A lone tyrosine, set on a strand among lysines and acidic residues, marked the site on this bacterial Pleckstrin homology domain-containing protein. The binder was a nanobody of 124 residues. Every structure and binding effect described here was computed, and none was measured.

Target: MAYVKYKELTKYFNFNKEIEIKELPKYVLDYVNDNEKIYKAYKTKRDKAVFTDKRMILFDVSVLSTVKKIHIIPYKSISTAAISFKPTKSSIFISFDSGYQMRLDFINQNADSKTELRKLYSKIMDSIL

Starting nanobody: QVQLVESGGGLVQAGGSLTLSCVASGRIALIRTNGWFRQAPGKEREFVAAISWFDGSTNYADSVKGRFTISRDDAKNTVYLQMNSLKPEETAVYYCAAGSNYDASSDLGDYDYWGQGTQVTVSS

In silico complex, binder last:
Amino acid sequence: MAYVKYKELTKYFNFNKEIEIKELPKYVLDYVNDNEKIYKAYKTKRDKAVFTDKRMILFDVSVLSTVKKIHIIPYKSISTAAISFKPTKSSIFISFDSGYQMRLDFINQNADSKTELRKLYSKIMDSIL
Amino acid sequence: QVQLVESGGGLVQAGGSLTLSCVASGRIALIRTNGWFRQAPGKEREFVAAISWFDGSTNYADSVKGRFTISRDDAKNTVYLQMNSLKPEETAVYYCAAGSNYDASSDLGDYDYWGQGTQVTVSS
Repeated sequence: MAYVKYKELTKYFNFNKEIEIKELPKYVLDYVNDNEKIYKAYKTKRDKAVFTDKRMILFDVSVLSTVKKIHIIPYKSISTAAISFKPTKSSIFISFDSGYQMRLDFINQNADSKTELRKLYSKIMDSIL
Repeated sequence: QVQLVESGGGLVQAGGSLTLSCVASGRIALIRTNGWFRQAPGKEREFVAAISWFDGSTNYADSVKGRFTISRDDAKNTVYLQMNSLKPEETAVYYCAAGSNYDASSDLGDYDYWGQGTQVTVSS
């Protein structure tokens, strides 16, 4: 089933830490349009992730890899979503119109970061209506 | 880079109202928060109000709470400051500011981009 492949990709994109817009390198910012608004940015296991007002952008750049993948996921492609909270880990589960599925795992979670994640989830959900 | 242009300043009688506008252009992706600051002659620039583009949260200086309202229009990349019940001591140059900070901060140092300012004069 094709959406099982997104579950495999999700395991590589653990969201370790929220980072400031000022910490984003030029190659990341080059994928964000001048008038596009950045909601949140994260350091992930694979590189960086950016959530804007229109899409999420997942950067899969390894120091030792010659292959660089940049996944652009428009919020309009999302059919349904769910969020779960565990003591130190939260997850967002996404089903796409294509039938593909994705899980975003947010680690090192505490009460403050869960509150911020809930706000981000709400913004994303507003965009799929 | 981000450019900020204020407008709407002028002369108003005490107890009157005025609306300031600030239009942002350039790399809007670099900002997340807008603020209004003001500076009277010979005084330090002081915080008035701020708004976050992410969650819409606001912050106001105690001296303006209940009389001033900050708001934004995302489609126009514009932030507004509605000023009601104006007092003569609020005569100052009003500056629009923008920064990448998440919180609607009252700290001047959190704002990287500034407008040229618009004069507000409140006559007694």

Numbering runs sequentially along each chain and follows no antibody scheme. In the starting model, the binder's CDR1 ran along the target loop around D34, CDR2 lay against the tyrosine, Y39, and the helix carrying K119, and CDR3 reached I21, K22 and E116. Each design was built on the best so far, the baseline, and compared with it.

## Design 1: F54L

F54L was predicted to weaken affinity for the target severely. The binder's F54, in CDR2, had packed against target Y39, K40, K119, L120 and K123, with its backbone hydrogen-bonded to K123. With leucine, no reliable pose emerged. Leucine is hydrophobic too, but probably could not replace a flat ring spread across a tyrosine, a leucine and the aliphatic stems of lysines.

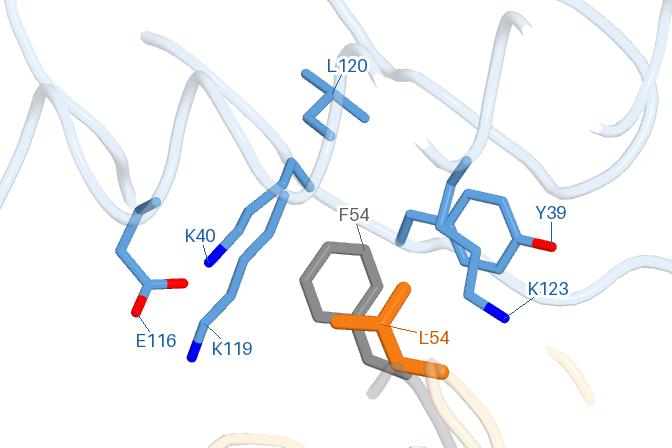
F54L beside target Y39, K40, K119, L120 and K123, with the old side chain gray, the new one orange and target residues blue. Throughout, dashed lines are the polar contacts of just the one model drawn; the text follows the consensus of the predictions, so the two can differ.

## Design 2: L30R

The L30R variant was expected to be far less able to bind. L30, in CDR1, had only grazed target I21 and L29, yet the arginine version could not be placed with confidence. Such light contacts did little to explain so large a loss.

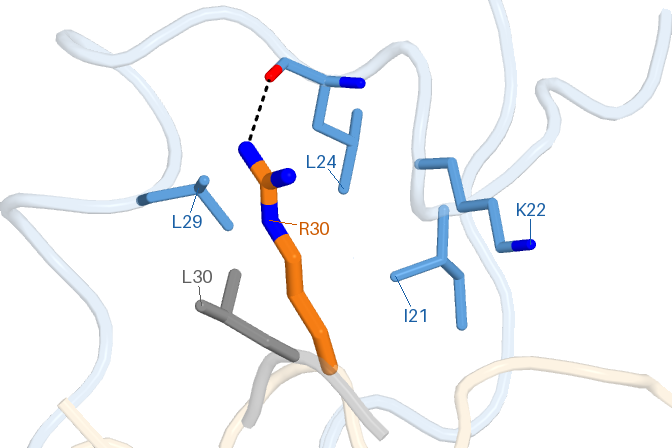
L30R near target I21, K22, L24 and L29.

## Design 3: S100G

S100G likely made a much looser binder, by prediction. S100, in CDR3, had rested on target I21, and the glycine variant had no dependable pose. Glycine removes the side chain and frees the backbone, either of which might have unsettled the loop.

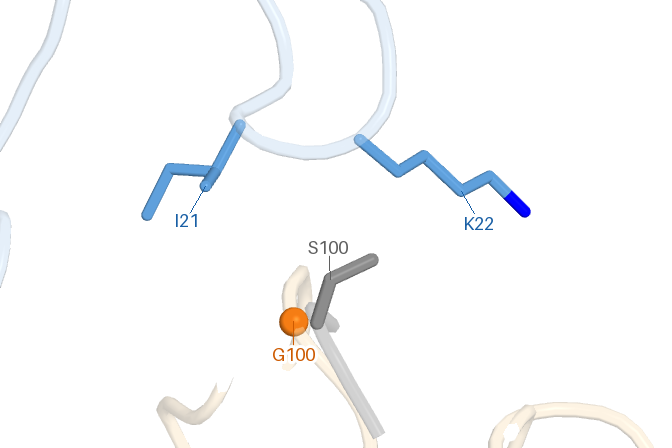
S100G next to target I21 and K22.

## Design 4: S100A/D112T

With S100A/D112T in place, modelled engagement was worse than the baseline's. Alanine still packed on target I21, but threonine gave up the salt bridge from CDR3's D112 to target K22. The binder's Y102 left target E116 and hydrogen-bonded to E18, while its R32 gained a bond to the backbone of target I38. The lost charge pair may have mattered, but the substitutions were not tested apart.

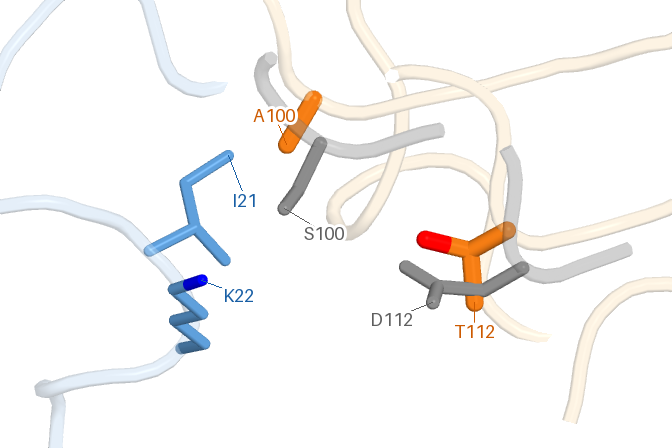
S100A/D112T with target I21 and K22.

## Design 5: L30F

After L30F, the binder was predicted to hold on more loosely. Leucine's glancing contact with target I21 and L29 gave way to a complex with no trustworthy pose. Since phenylalanine is also hydrophobic, size or shape may have been the difficulty.

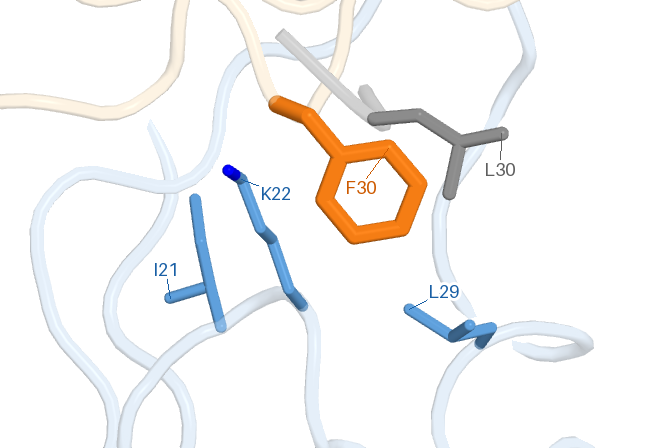
L30F near target I21, K22 and L29.

## Design 6: G26K/F54I

G26K/F54I sharply weakened predicted affinity. G26, in CDR1, had just brushed target D34 and N35, while F54 had covered the patch between Y39 and K123. The variant could not be positioned reliably. Losing the ring was a plausible cause, given F54L, though the lysine could have contributed.

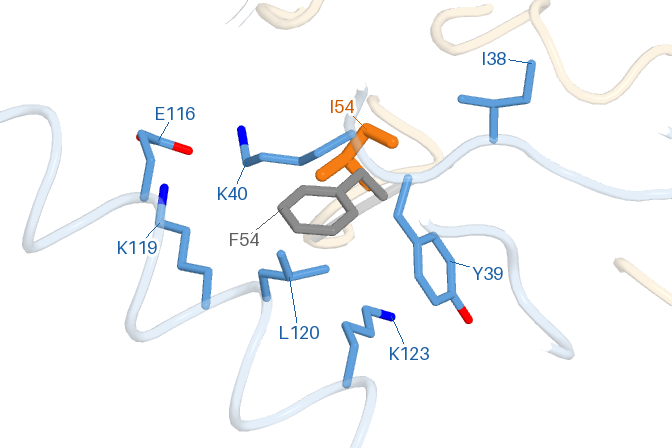
F54I, with the variant laid onto the earlier design's pose, beside target Y39, K40, K119, L120 and K123.

## Design 7: R32K

R32K left the binder far less able to bind in the calculation. R32, in CDR1, had formed a salt bridge with target E20, packed on I21 and hydrogen-bonded to the backbone of Y39, despite lying near the positive K40. Lysine kept the charge but yielded no convincing pose. Arginine's broad guanidinium group, which donates hydrogen bonds in several directions, was probably needed to serve these partners together.

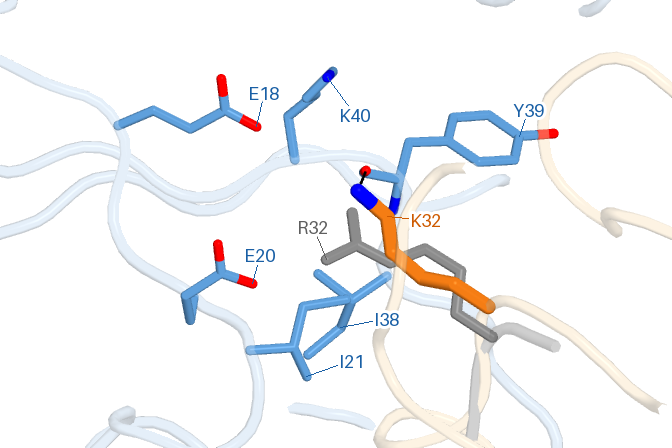
R32K among target E20, I21, Y39 and K40.

## Design 8: S52R

S52R made a tighter binder by prediction, and became the baseline. S52, in CDR2, had no lasting contact with the target, whereas arginine reached E116 and formed a salt bridge. That pairing apparently outweighed its closeness to the target's K40 and K119. Elsewhere, the backbone of framework D74 gained a hydrogen bond to target K37, the binder's D55 came near the like-charged E116, and its A29 stopped packing on target I38.

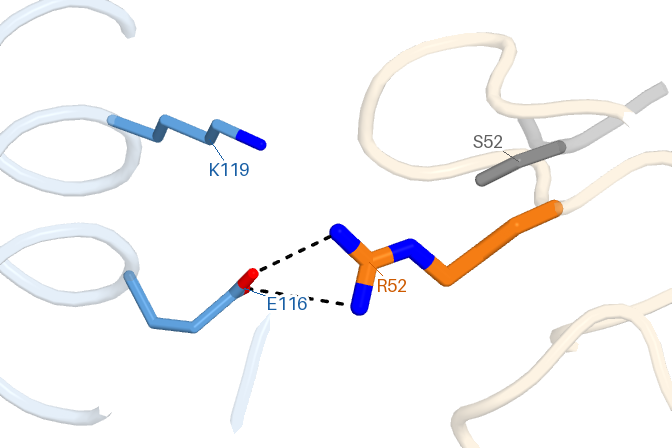
S52R with target E116 and K119.

## Design 9: D55L

With D55L in place, the target was predicted to be engaged far less well. D55, in CDR2, had been salt-bridged to target K119, and leucine merely packed on K119 and E116. The binder's F54 also lost its backbone hydrogen bond to K123. New contacts elsewhere, including a salt bridge from binder R32 to target E18, did not compensate. Pairing with the lysine seemed to be worth more than escaping repulsion from E116.

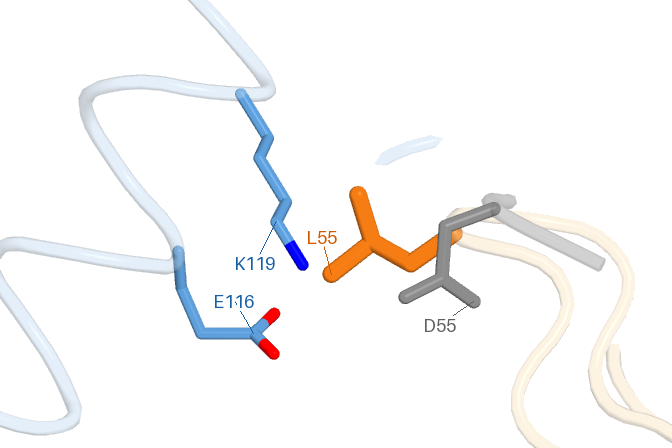
D55L against target E116 and K119.

## Design 10: S100P

After S100P, the modelled binder held on more tightly, and the proline was carried forward. Serine had packed on target I21, and proline touched both I21 and K22. Its ring offers a nonpolar surface and restricts the backbone. Together with the poor showing of glycine, this suggested that CDR3 benefited from stiffness here.

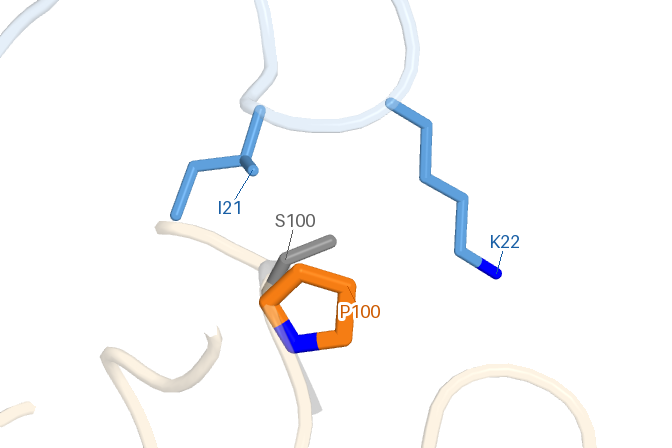
S100P against target I21 and K22.

## Design 11: L30R

L30R, now on the baseline carrying R52 and P100, greatly reduced predicted affinity. Leucine had skimmed target I21, while arginine packed on target L29. The binder's R27 lost its hydrogen bond to the backbone of L29, and framework N77 lost its bond to target K37. The new arginine may have disturbed the seating of CDR1.

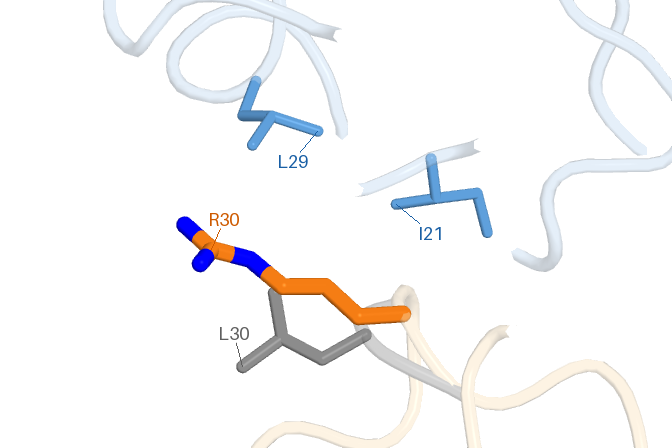
L30R beside target I21 and L29.

## Design 12: Y102S/D107G

The Y102S/D107G variant was expected to bind better, and became the baseline. Both positions lie in CDR3. Y102 had packed on and hydrogen-bonded to target K40 and E116. Serine gave up those contacts, kept a backbone hydrogen bond to target E20 and added one from its side chain. Position 107 made no steady contact before or after. The binder's A29 gained a backbone pairing with target E36, and its R52 lay near the like-charged K40. Serine may have suited the space beside E20, but glycine could also have reshaped the loop, so neither earned the credit alone.

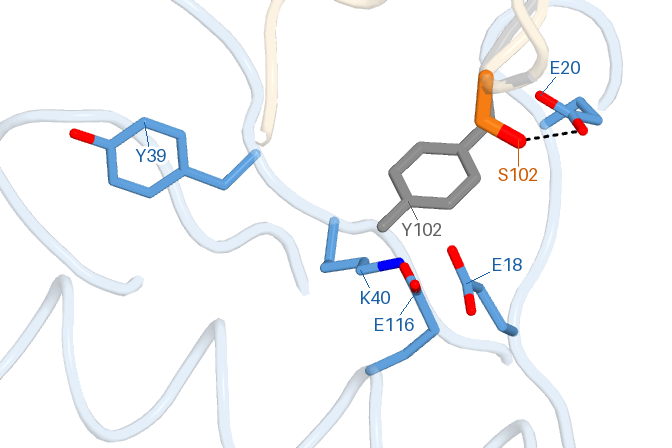
Y102S with target E18, E20, Y39, K40 and E116.

## Design 13: R27Q/S102R

R27Q/S102R gave a much looser binder in the prediction. R27, in CDR1, had packed on and salt-bridged to target D34 and hydrogen-bonded to the backbone of L29, whereas glutamine scarcely reached D34. R102 formed salt bridges with target E18 and E20, but the binder's R32 lost its own bridge to E20, and framework D74 no longer packed on target K37. The new arginine may have competed with R32, although its effect could not be separated from the loss of R27.

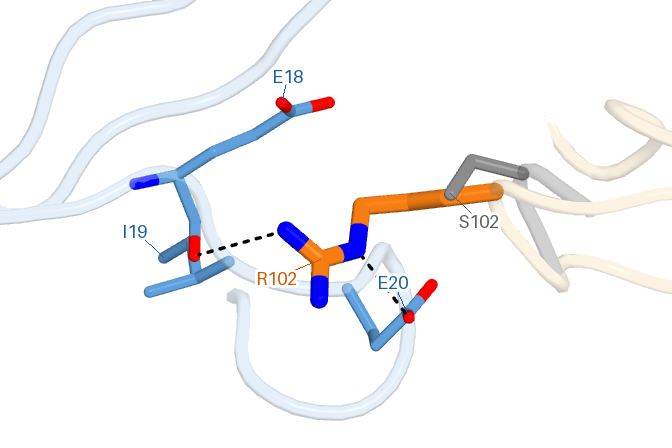
S102R beside target E18, I19 and E20.

## Design 14: A29S

With A29S in place, computed engagement was about as good as the baseline's, and the substitution was not kept. Alanine and serine made the same backbone hydrogen bonds to target D34 and E36. This part of CDR1 bound through its main chain, which probably explained why either small side chain served.

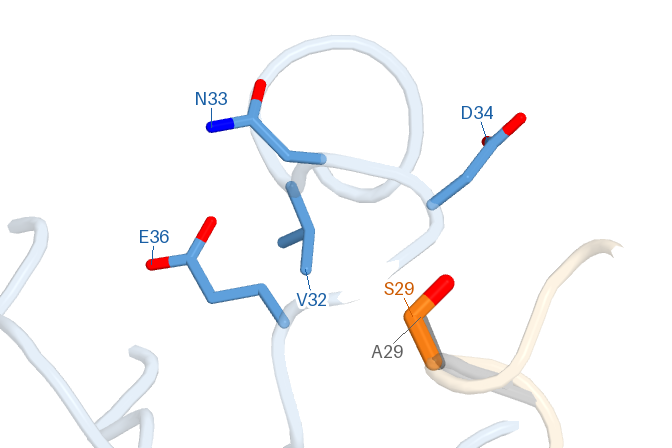
A29S along target V32, N33, D34 and E36.

## Design 15: R27I/F54W

After R27I/F54W, the predicted hold on the target was far looser. Isoleucine still packed on target D34 but could make neither the salt bridge nor the hydrogen bond to the backbone of L29. Tryptophan retained all of phenylalanine's contacts, while framework D74 lost its packing and salt bridge with target K37. The contacts pointed toward the loss of R27, but the larger ring might also have shifted the binder.

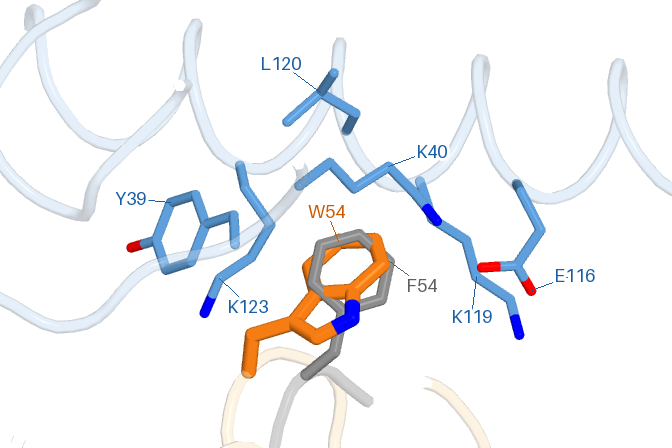
F54W against target Y39, K40, K119, L120 and K123.

## Design 16: A29S/L30R

A29S/L30R left predicted affinity about where it was, and the baseline stayed. S29 kept the backbone pairing with target D34 and E36, and R30 packed on target L29 in place of leucine's faint contact with I21. The binder's I28 gained packing on target N35, while R27 again lost its hydrogen bond to the backbone of L29, this time without an evident penalty.

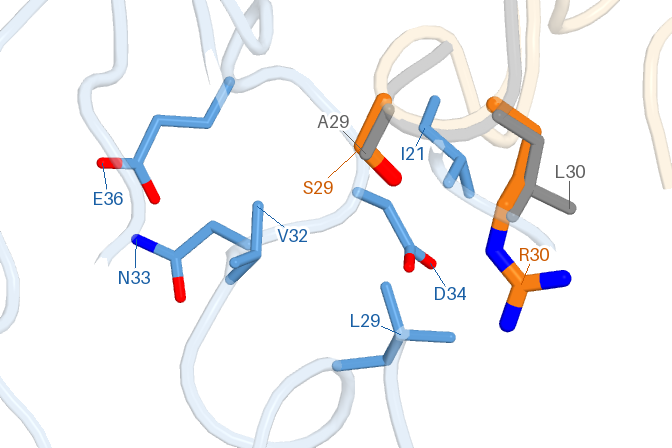
A29S/L30R with target I21, L29, D34 and E36.

## Design 17: L30R

L30R alone on this baseline was expected to leave the binder less able to bind. Leucine had grazed target I21, and arginine only grazed I21 and L29. As in design 16, binder I28 gained packing on N35 and R27 lost its hydrogen bond, so that loss could not by itself explain the outcome. The comparison suggested that S29 had offset the arginine's cost, though the contacts did not show how.

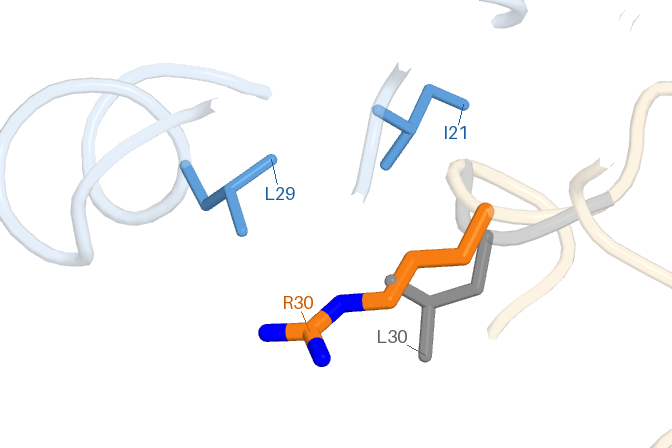
L30R near target I21 and L29.

## What the target wants

The best binder overall was design 12, carrying S52R/S100P/Y102S/D107G. It was predicted to bind far better than the starting nanobody, with a confidently modelled interface.

Its sequence: QVQLVESGGGLVQAGGSLTLSCVASGRIALIRTNGWFRQAPGKEREFVAAIRWFDGSTNYADSVKGRFTISRDDAKNTVYLQMNSLKPEETAVYYCAAGPNSDASSGLGDYDYWGQGTQVTVSS

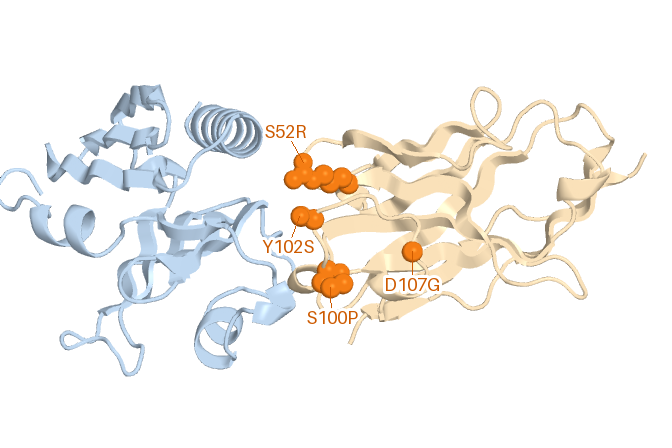
The whole final complex, with the target pale blue, the binder pale orange and the side chains that differ from the start as orange spheres.

The predictions favored a phenylalanine at binder position 54, lying across target Y39, K40, K119, L120 and K123, flanked by complementary charges: R52 for target E116 and D55 for K119. In CDR1 they favored arginine at 32 for target E20 and the backbone of Y39, and probably at 27 for D34. Alanine or serine suited position 29, whose backbone paired with the target loop, and leucine remained the safest choice at 30. In CDR3 they favored proline at 100 against target I21, and serine at 102 beside E20, accompanied by glycine at 107. Binder W53, D74 and N77 gathered around target K37, though none was varied.

The predictions argued against aliphatic residues at 54 or 55, lysine at 32, glycine at 100, and phenylalanine or arginine as a lone substitution at 30. Added charge was favored where it found an available partner, as at 52, and was suspect where it coincided with the loss of an established salt bridge, as at 102.